Researcher: The target is an HPt domain-containing protein from Piscirickettsiaceae, possibly just one domain of it: MIGNRTQEIIDAIGITNFIELYTLFNATWPVEIKKLQHTNERKLALHKLKGNCYSVGLDLIGKHIESVEDILDHGAESTAREHFSLLIKEIELEQDNIKQLIARY

The starting binder is a nanobody: QVQLQESGGGLVQAGGSLRLSCAASGRGFVVLSMGWYRQAPGKERELVATIRLLGTTKYADSVRGRFTIARDNAKNTVYLQMNSLNPEDTAVYYCNAKALDLPRPPLGGYWGQGTQVTVSS

Structure prediction before any mutation:
Amino acid sequence: MIGNRTQEIIDAIGITNFIELYTLFNATWPVEIKKLQHTNERKLALHKLKGNCYSVGLDLIGKHIESVEDILDHGAESTAREHFSLLIKEIELEQDNIKQLIARY
Amino acid sequence: QVQLQESGGGLVQAGGSLRLSCAASGRGFVVLSMGWYRQAPGKERELVATIRLLGTTKYADSVRGRFTIARDNAKNTVYLQMNSLNPEDTAVYYCNAKALDLPRPPLGGYWGQGTQVTVSS
Repeated sequence: MIGNRTQEIIDAIGITNFIELYTLFNATWPVEIKKLQHTNERKLALHKLKGNCYSVGLDLIGKHIESVEDILDHGAESTAREHFSLLIKEIELEQDNIKQLIARY
Repeated sequence: QVQLQESGGGLVQAGGSLRLSCAASGRGFVVLSMGWYRQAPGKERELVATIRLLGTTKYADSVRGRFTIARDNAKNTVYLQMNSLNPEDTAVYYCNAKALDLPRPPLGGYWGQGTQVTVSS
């Protein structure tokens, strides 16, 4: 679903500020995703990725990351790892949706 | 909620330099822009310099060429390098930030408590 709150953010901060946030999001989320492969970096990377998603209005992905954090907190690491590839696909889909939203300006 | 902590003010002779720092801290936020304002006694608070998320800067005419603003996004910190100071630069310098509180996005404006800069002749 396009921009659970992405339009709300654009309305609040303006398209210019949003494009700067989105530029930073696109530069940073792949770095955090790569860190998920390493146990010592995983929890911090998920936390940062969650914040990045919320900053561009990807609330459903943010909530998905919260559930993955809960799975890790309960020691179910193999279950959590199954979700990492899903997060990638979700973000890539929403990048297409945000691109279409930006094009309307 | 975001808190701003300024440092680096003080007393300096005319022609000298100072470096101000301001660190943003808190839980769940993104800083869109940061900047410095100043207020001399009996005068209105005025813009000194701002810097946007991706590095675009703006300066007051009175400080252009003498002051440099920079930010470190990893530390959520902004710096103001102040060179060739003159007595007219004497003021309380305030850090300002516009930040998005996460996960909900009211855009907030935040101010530090101020740091005194005094330039003696």

Where does it sit?

Modeller: On a mostly helical site. Target Ile9, Ile13, Leu21, Leu24 and Tyr54 offer hydrophobic surface among polar residues such as Arg5, Asn17 and Glu20. Numbering runs sequentially along each chain, without an antibody scheme. All structures and outcomes here are computed predictions, unconfirmed by experiment.

Researcher: The starting design is our reference until something beats it. The first step is p.Leu54Asp in CDR2, where the leucine rests against target Glu20 and Thr23. What happens?

Modeller: The variant is far less likely to bind, by the model, and has no reliable placement. Aspartate probably sacrifices packing while bringing a negative charge beside target Glu20.

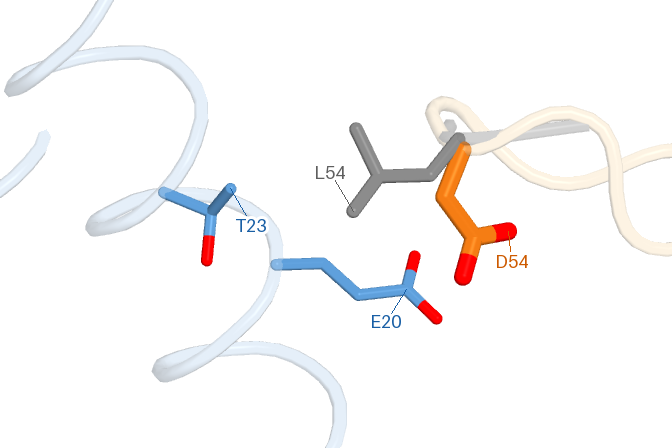
The p.Leu54Asp variant is laid onto the reference pose, with the old side chain gray, the new one orange, and target Glu20 and Thr23 blue. Only one of the repeated predictions is pictured each time, with dashes for its possible hydrogen bonds; the discussion ignores those that don't recur across predictions.

Researcher: What about p.Leu54Lys, placing a positive charge by those same residues?

Modeller: Binding is again predicted to be far less likely, with no dependable pose. Since both charges fail, losing leucine's packing may matter more than repulsion.

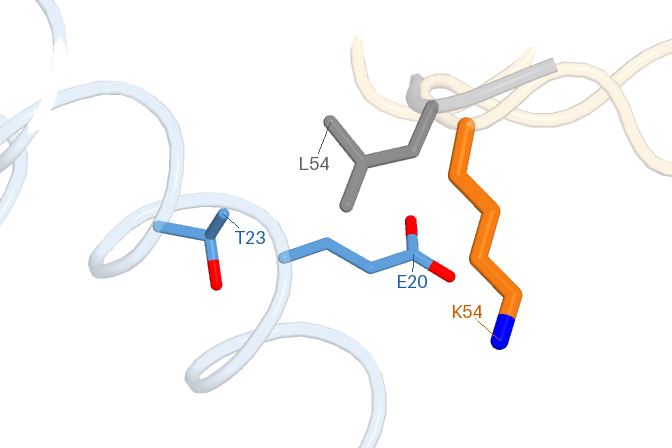
The p.Leu54Lys substitution is shown beside target Glu20 and Thr23.

Researcher: Next come p.Arg52Asn, p.Leu53Phe, p.Pro103Trp and p.Pro105Leu. In CDR2, Arg52 hydrogen-bonds to target Asn17 and forms a salt bridge with Glu20, while Leu53 touches target Glu20, Leu21 and Leu24. In CDR3, Pro103 meets target Arg5 and Tyr54, and Pro105 meets target Arg5 and Ile9.

Modeller: Together they make binding far less likely, by the model, and the pose is uncertain. A lost salt bridge or added bulk could be responsible, but no substitution is isolated.

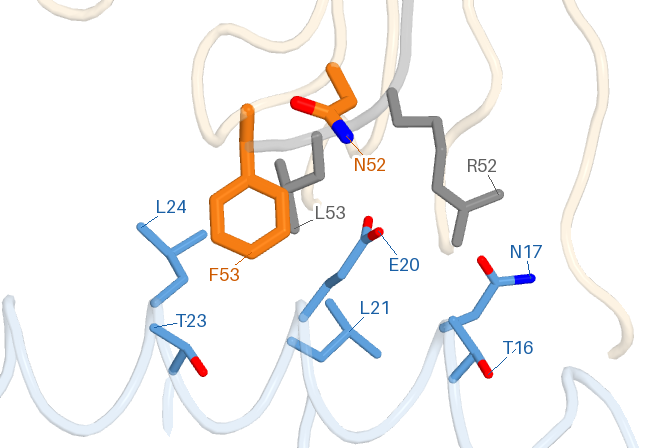
Here p.Leu53Phe and p.Arg52Asn appear with target Asn17, Glu20, Leu21 and Leu24.

Researcher: And p.Leu53Arg alone, replacing the leucine against target Glu20, Leu21 and Leu24?

Modeller: The model finds it much less likely to bind and cannot place it confidently. Arginine could in principle pair with the glutamate, but its charge probably suits the two target leucines poorly.

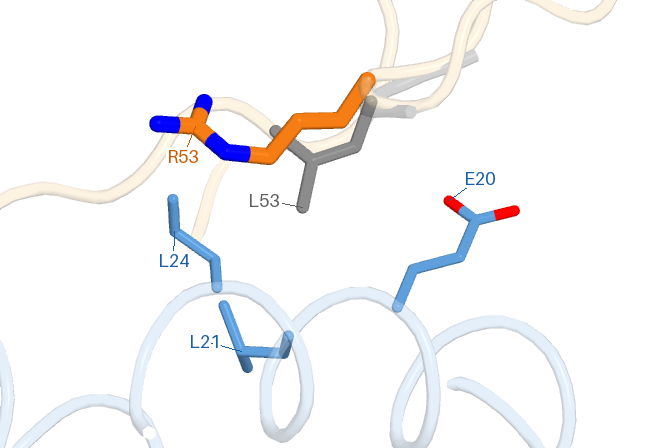
Target Glu20, Leu21 and Leu24 are drawn around p.Leu53Arg.

Researcher: This step pairs p.Leu32Arg with p.Arg52Tyr. Leu32, in CDR1, lies against target Ile13, Asn17 and Leu21, and binder Arg52 supplies the salt bridge.

Modeller: That design is far less likely to bind, by the model. No trustworthy pose emerges. Charge near hydrophobic residues and removal of the salt bridge are both plausible causes.

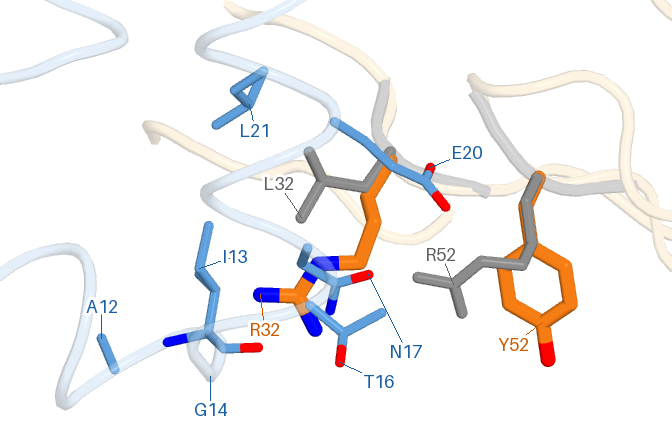
Laid onto the reference pose, p.Leu32Arg and p.Arg52Tyr appear near target Ile13, Asn17, Glu20 and Leu21.

Researcher: Consider p.Leu32Val, p.Leu54Val, p.Leu102Gly and p.Leu107Lys. The latter two are in CDR3, where Leu102 touches target Tyr54 and Ser55, and Leu107 touches target Ile13.

Modeller: Predicted binding becomes far less likely, without a settled pose. Replacing these leucines presumably thins the hydrophobic packing across all three loops, though their separate effects are unknown.

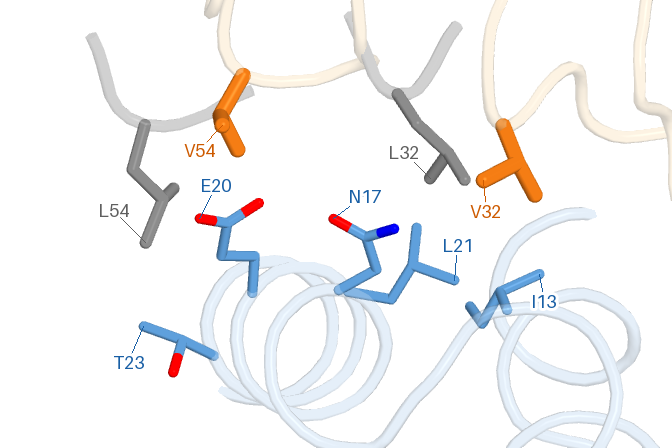
The view shows p.Leu32Val and p.Leu54Val with target Ile13, Asn17, Glu20, Leu21 and Thr23.

Researcher: What does p.Leu54Thr do, with an uncharged side chain facing target Glu20 and Thr23?

Modeller: It leaves the nanobody far less likely to bind, by the model, and its position unresolved. Aspartate, lysine and threonine all failing suggests that this spot needs leucine's hydrophobic bulk or shape.

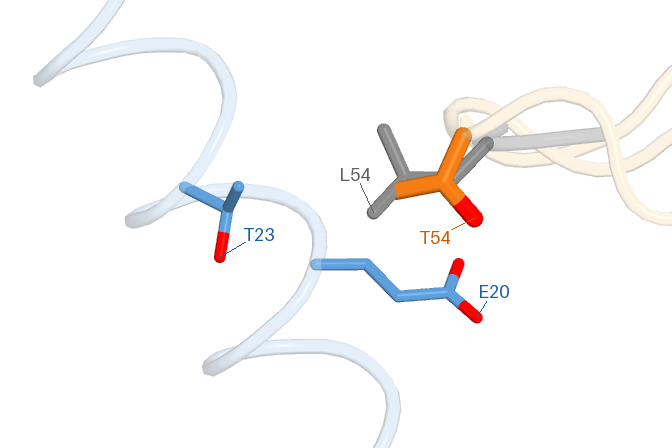
Target Glu20 and Thr23 are shown with p.Leu54Thr.

Researcher: Now p.Leu102Asn and p.Leu107Met, changing the leucine on target Tyr54 and Ser55 and the one on target Ile13.

Modeller: The model rates this about as likely to bind, so the reference stays. Binder Asn102 makes no steady contact, while Met107 keeps target Ile13. Binder Pro105 gains target Glu8 and Ala12, and binder Val30 loses target Leu21. Leu102 seems dispensable here, though the gains may mask a cost.

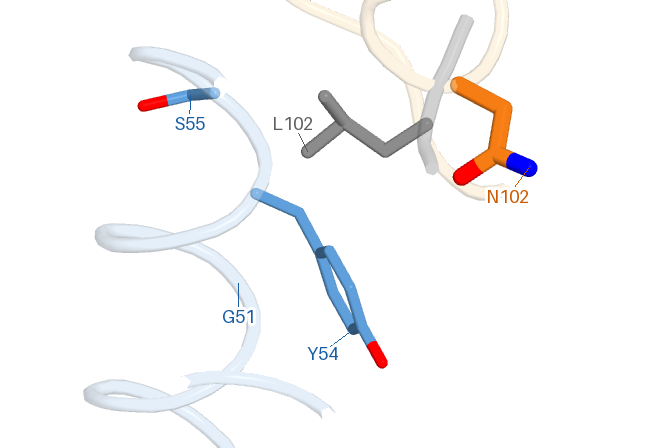
The p.Leu102Asn substitution appears with target Gly51, Tyr54 and Ser55.

Researcher: Take p.Leu53Met, p.Leu54Val, p.Arg104Tyr and p.Leu107Val. The CDR2 leucines cover target Glu20, Leu21, Thr23 and Leu24. In CDR3, Arg104 only grazes target Arg5, and Leu107 meets target Ile13.

Modeller: Binding is far less likely, by the model, with no convincing arrangement. Disturbing the CDR2 leucines would fit the earlier single substitutions, but the other changes may contribute.

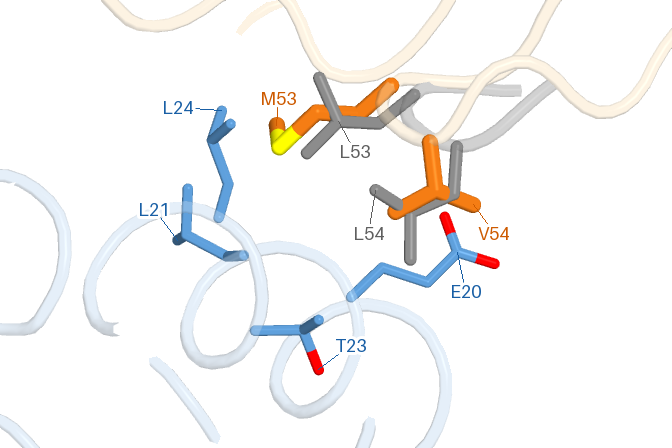
Here p.Leu53Met and p.Leu54Val are drawn with target Glu20, Leu21, Thr23 and Leu24.

Researcher: What of p.Pro103Ser with p.Pro105Val? Binder Pro103 has a backbone hydrogen bond to target Arg5 and leans on Tyr54, while binder Pro105 contacts target Arg5 and Ile9.

Modeller: This pair is more likely to bind, by the model, and becomes the reference. Ser103 only brushes target Arg5, and Val105 retains the proline's partners. Elsewhere, binder Leu53 gains a backbone hydrogen bond to target Glu20, and binder Leu100 reaches target Ile13. Removing the rigid prolines may let CDR3 settle differently.

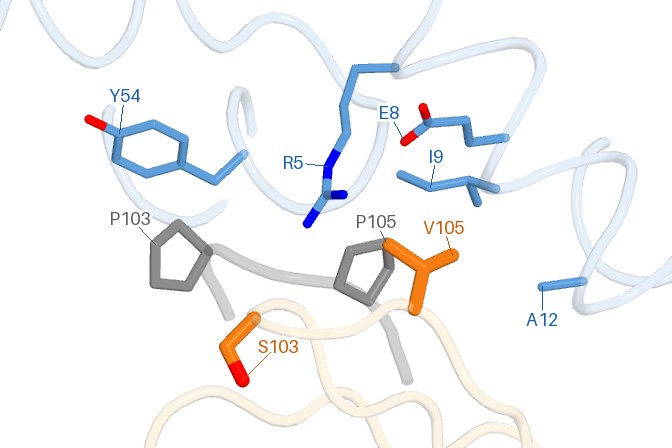
The p.Pro103Ser and p.Pro105Val substitutions appear with target Arg5, Glu8, Ile9, Ala12 and Tyr54.

Researcher: Onto that go p.Leu32Pro, p.Lys98Phe, p.Leu107Ala and p.Gly109Asp. Both leucines touch target Ile13, with Leu32 also on target Asn17 and Leu21. Lys98 and Gly109, in CDR3, have no stable contact.

Modeller: The model makes binding more likely, and all four enter the reference. Pro32 keeps target Ile13 and Asn17, Phe98 packs against Ile13, Ala107 skims target Ala12 and Ile13, and Asp109 has no steady partner. Binder Leu100 gains target Ala12, while binder Leu102 trades target Ser55 for Ile9. The aromatic ring may take over packing from Leu107, but the credit belongs to the set.

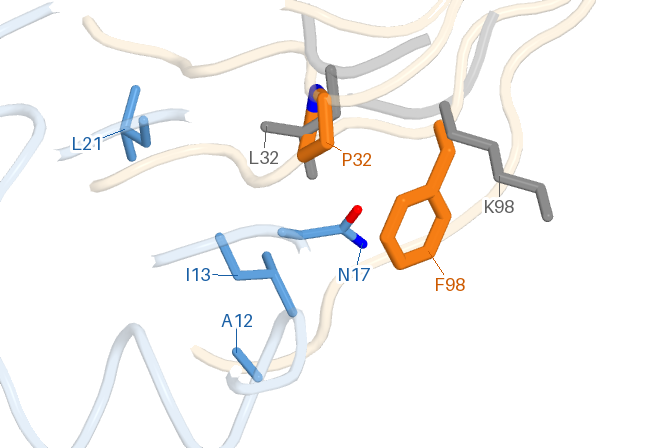
Target Ala12, Ile13, Asn17 and Leu21 are shown around p.Leu32Pro and p.Lys98Phe.

Researcher: And p.Thr56Lys, at a CDR2 residue with no consistent target contact?

Modeller: It is about as likely to bind, by the model, and is not kept. Lysine finds no steady partner either, which probably explains the indifference.

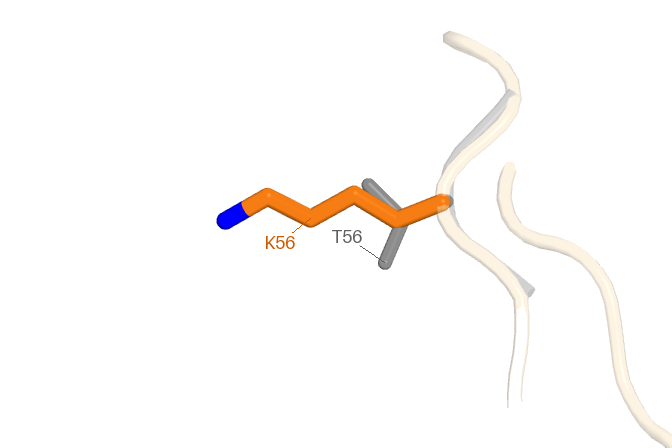
The p.Thr56Lys substitution is shown with no target residue near enough to draw.

Researcher: How about p.Pro106Arg in CDR3? That proline also lacks a stable contact.

Modeller: Binding is predicted to be more likely, so this becomes the reference. Arg106 has no steady contact itself. Binder Ser103 gains a backbone hydrogen bond to target Arg5, binder Val105 packs against that arginine, and binder Leu102 returns from target Ile9 to Ser55. Binder Pro32 loses target Ile13, and binder Leu100 loses target Ala12. The loop may rearrange, but these mixed changes do not clearly explain the gain.

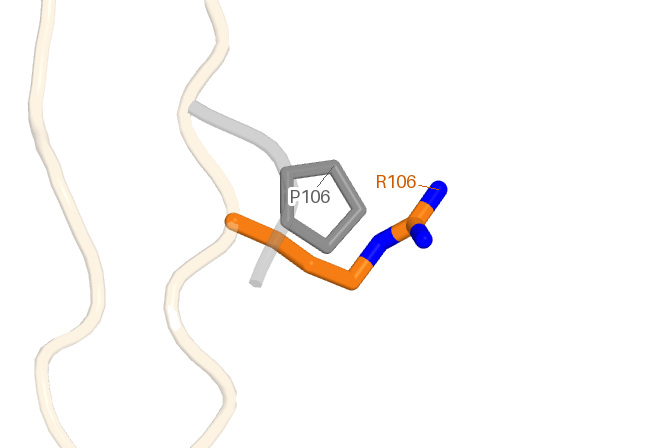
The view shows p.Pro106Arg, with no target residue close enough to include.

Researcher: Next are p.Val30Met, p.Pro32Thr, p.Ser103Glu and p.Val105Leu. In CDR1, Val30 touches target Leu21 and Ser55, and Pro32 touches target Asn17. Binder Ser103 bonds to target Arg5, and binder Val105 covers target Arg5, Glu8 and Ile9.

Modeller: By the model, this variant is far less likely to bind, and it cannot be placed reliably. Longer side chains may crowd the interface, though no single cause can be identified.

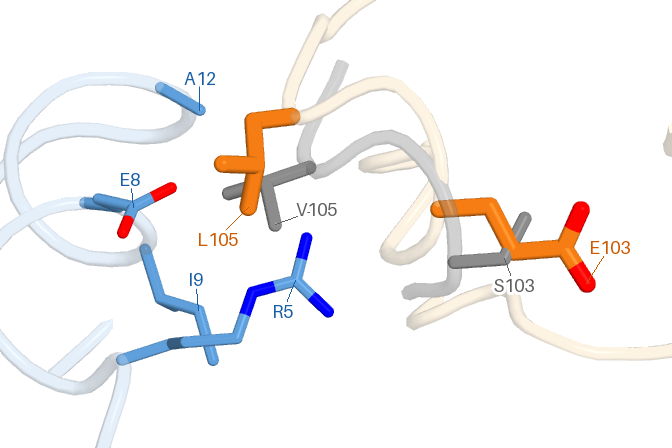
Laid onto the reference pose, p.Val105Leu and p.Ser103Glu appear with target Arg5, Glu8, Ile9 and Ala12.

Researcher: What about p.Leu53Phe, p.Phe98Tyr, p.Leu102Tyr and p.Ala107Lys? Binder Leu53 sits on target Glu20, Leu21 and Leu24, and binder Phe98 on target Ile13. Binder Leu102 meets target Arg5, Tyr54 and Ser55, while binder Ala107 grazes target Ala12 and Ile13.

Modeller: The model judges binding far less likely and offers no credible pose. Larger rings may fit badly, or a hydroxyl and a charge may be unwelcome near target Ile13.

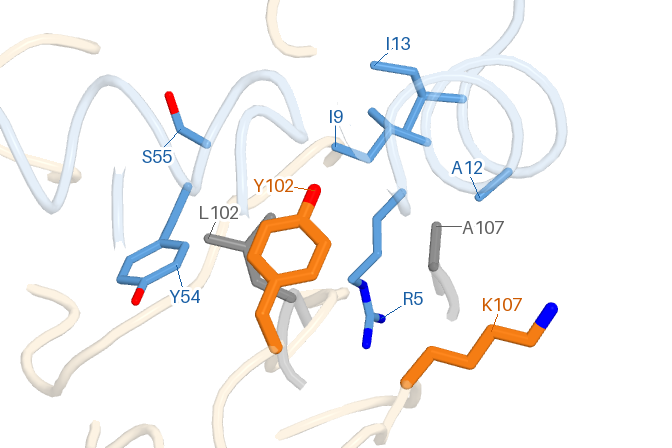
Here p.Leu102Tyr and p.Ala107Lys are shown with target Arg5, Ile9, Ala12, Ile13, Tyr54 and Ser55.

Researcher: Suppose p.Ser103Glu comes with p.Ala107Val, changing the serine bonded to target Arg5 and the alanine skimming target Ala12 and Ile13.

Modeller: The pair is less likely to bind, by the model. Glu103 preserves the backbone bond, and Val107 packs against target Ala12 and Ile13, but binder Phe98 loses Ile13. Valine may displace the ring from a more useful contact.

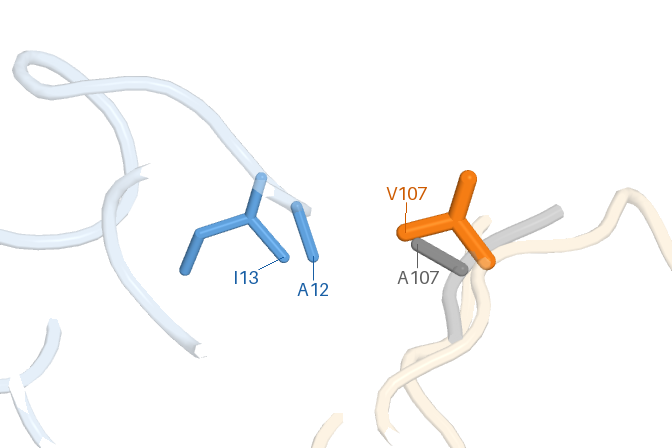
The p.Ala107Val substitution is drawn beside target Ala12 and Ile13.

Researcher: And p.Ser103Phe with p.Ala107Val, starting from those same contacts?

Modeller: Predicted binding is less likely here too. The backbone bond survives, and Val107 again covers target Ala12 and Ile13 as binder Phe98 loses its contact. Binder Leu102 also loses target Tyr54, and binder Val105 loses target Arg5. The shared valine is the natural suspect, although it is never tested alone and both steps remove Ser103.

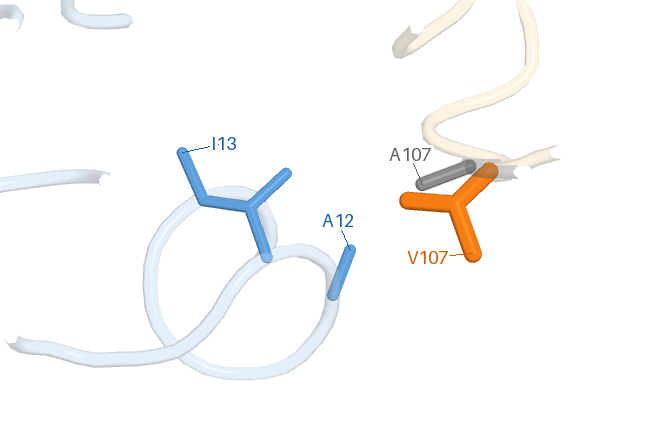
Target Ala12 and Ile13 appear with p.Ala107Val.

Researcher: Which design is best overall?

Modeller: The one carrying p.Leu32Pro, p.Lys98Phe, p.Pro103Ser, p.Pro105Val, p.Pro106Arg, p.Leu107Ala and p.Gly109Asp. By the model, it is far more likely to bind than the starting nanobody, and its predicted interface is confident.

Its sequence is: QVQLQESGGGLVQAGGSLRLSCAASGRGFVVPSMGWYRQAPGKERELVATIRLLGTTKYADSVRGRFTIARDNAKNTVYLQMNSLNPEDTAVYYCNAFALDLSRVRAGDYWGQGTQVTVSS

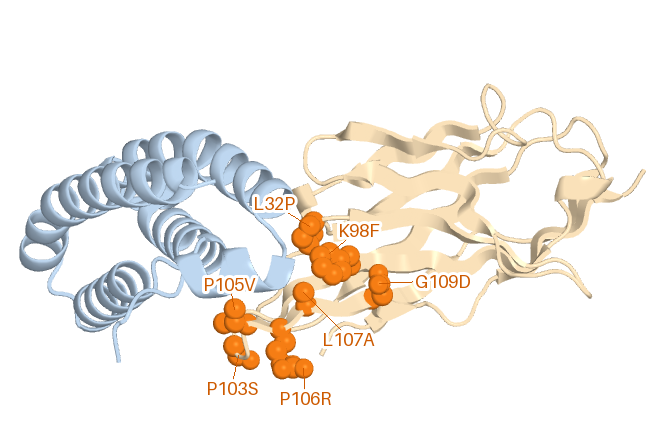
The whole final complex shows the target in pale blue and the binder in pale orange, with side chains that differ from the start as orange spheres.

Researcher: So what does this target want from a binder?

Modeller: The predictions most clearly favor leucines at binder positions 53 and 54, lying along the target helix from Glu20 to Leu24. Beside them, binder Arg52 pairs with target Asn17 and Glu20, though its contribution is never isolated. In CDR1, compact Val30 and Pro32 meet target Leu21 and Asn17 respectively.

In CDR3, they favor hydrophobic cover for target Ile9 and Ile13, supplied by binder Phe98, Leu100 and Val105, with a small alanine at 107 apparently leaving room for the ring. Binder Leu102 and Ser103 hold target Arg5 through backbone hydrogen bonds, and the leucine also rests on target Tyr54 and Ser55. Serine and valine together at 103 and 105, and arginine at 106, are preferred to the original prolines.

The predictions argue against charged or small polar residues at binder position 54 and arginine at 53. More tentatively, since the evidence comes from combined substitutions, they argue against replacing Arg52 or enlarging residue 107 once Phe98 is present.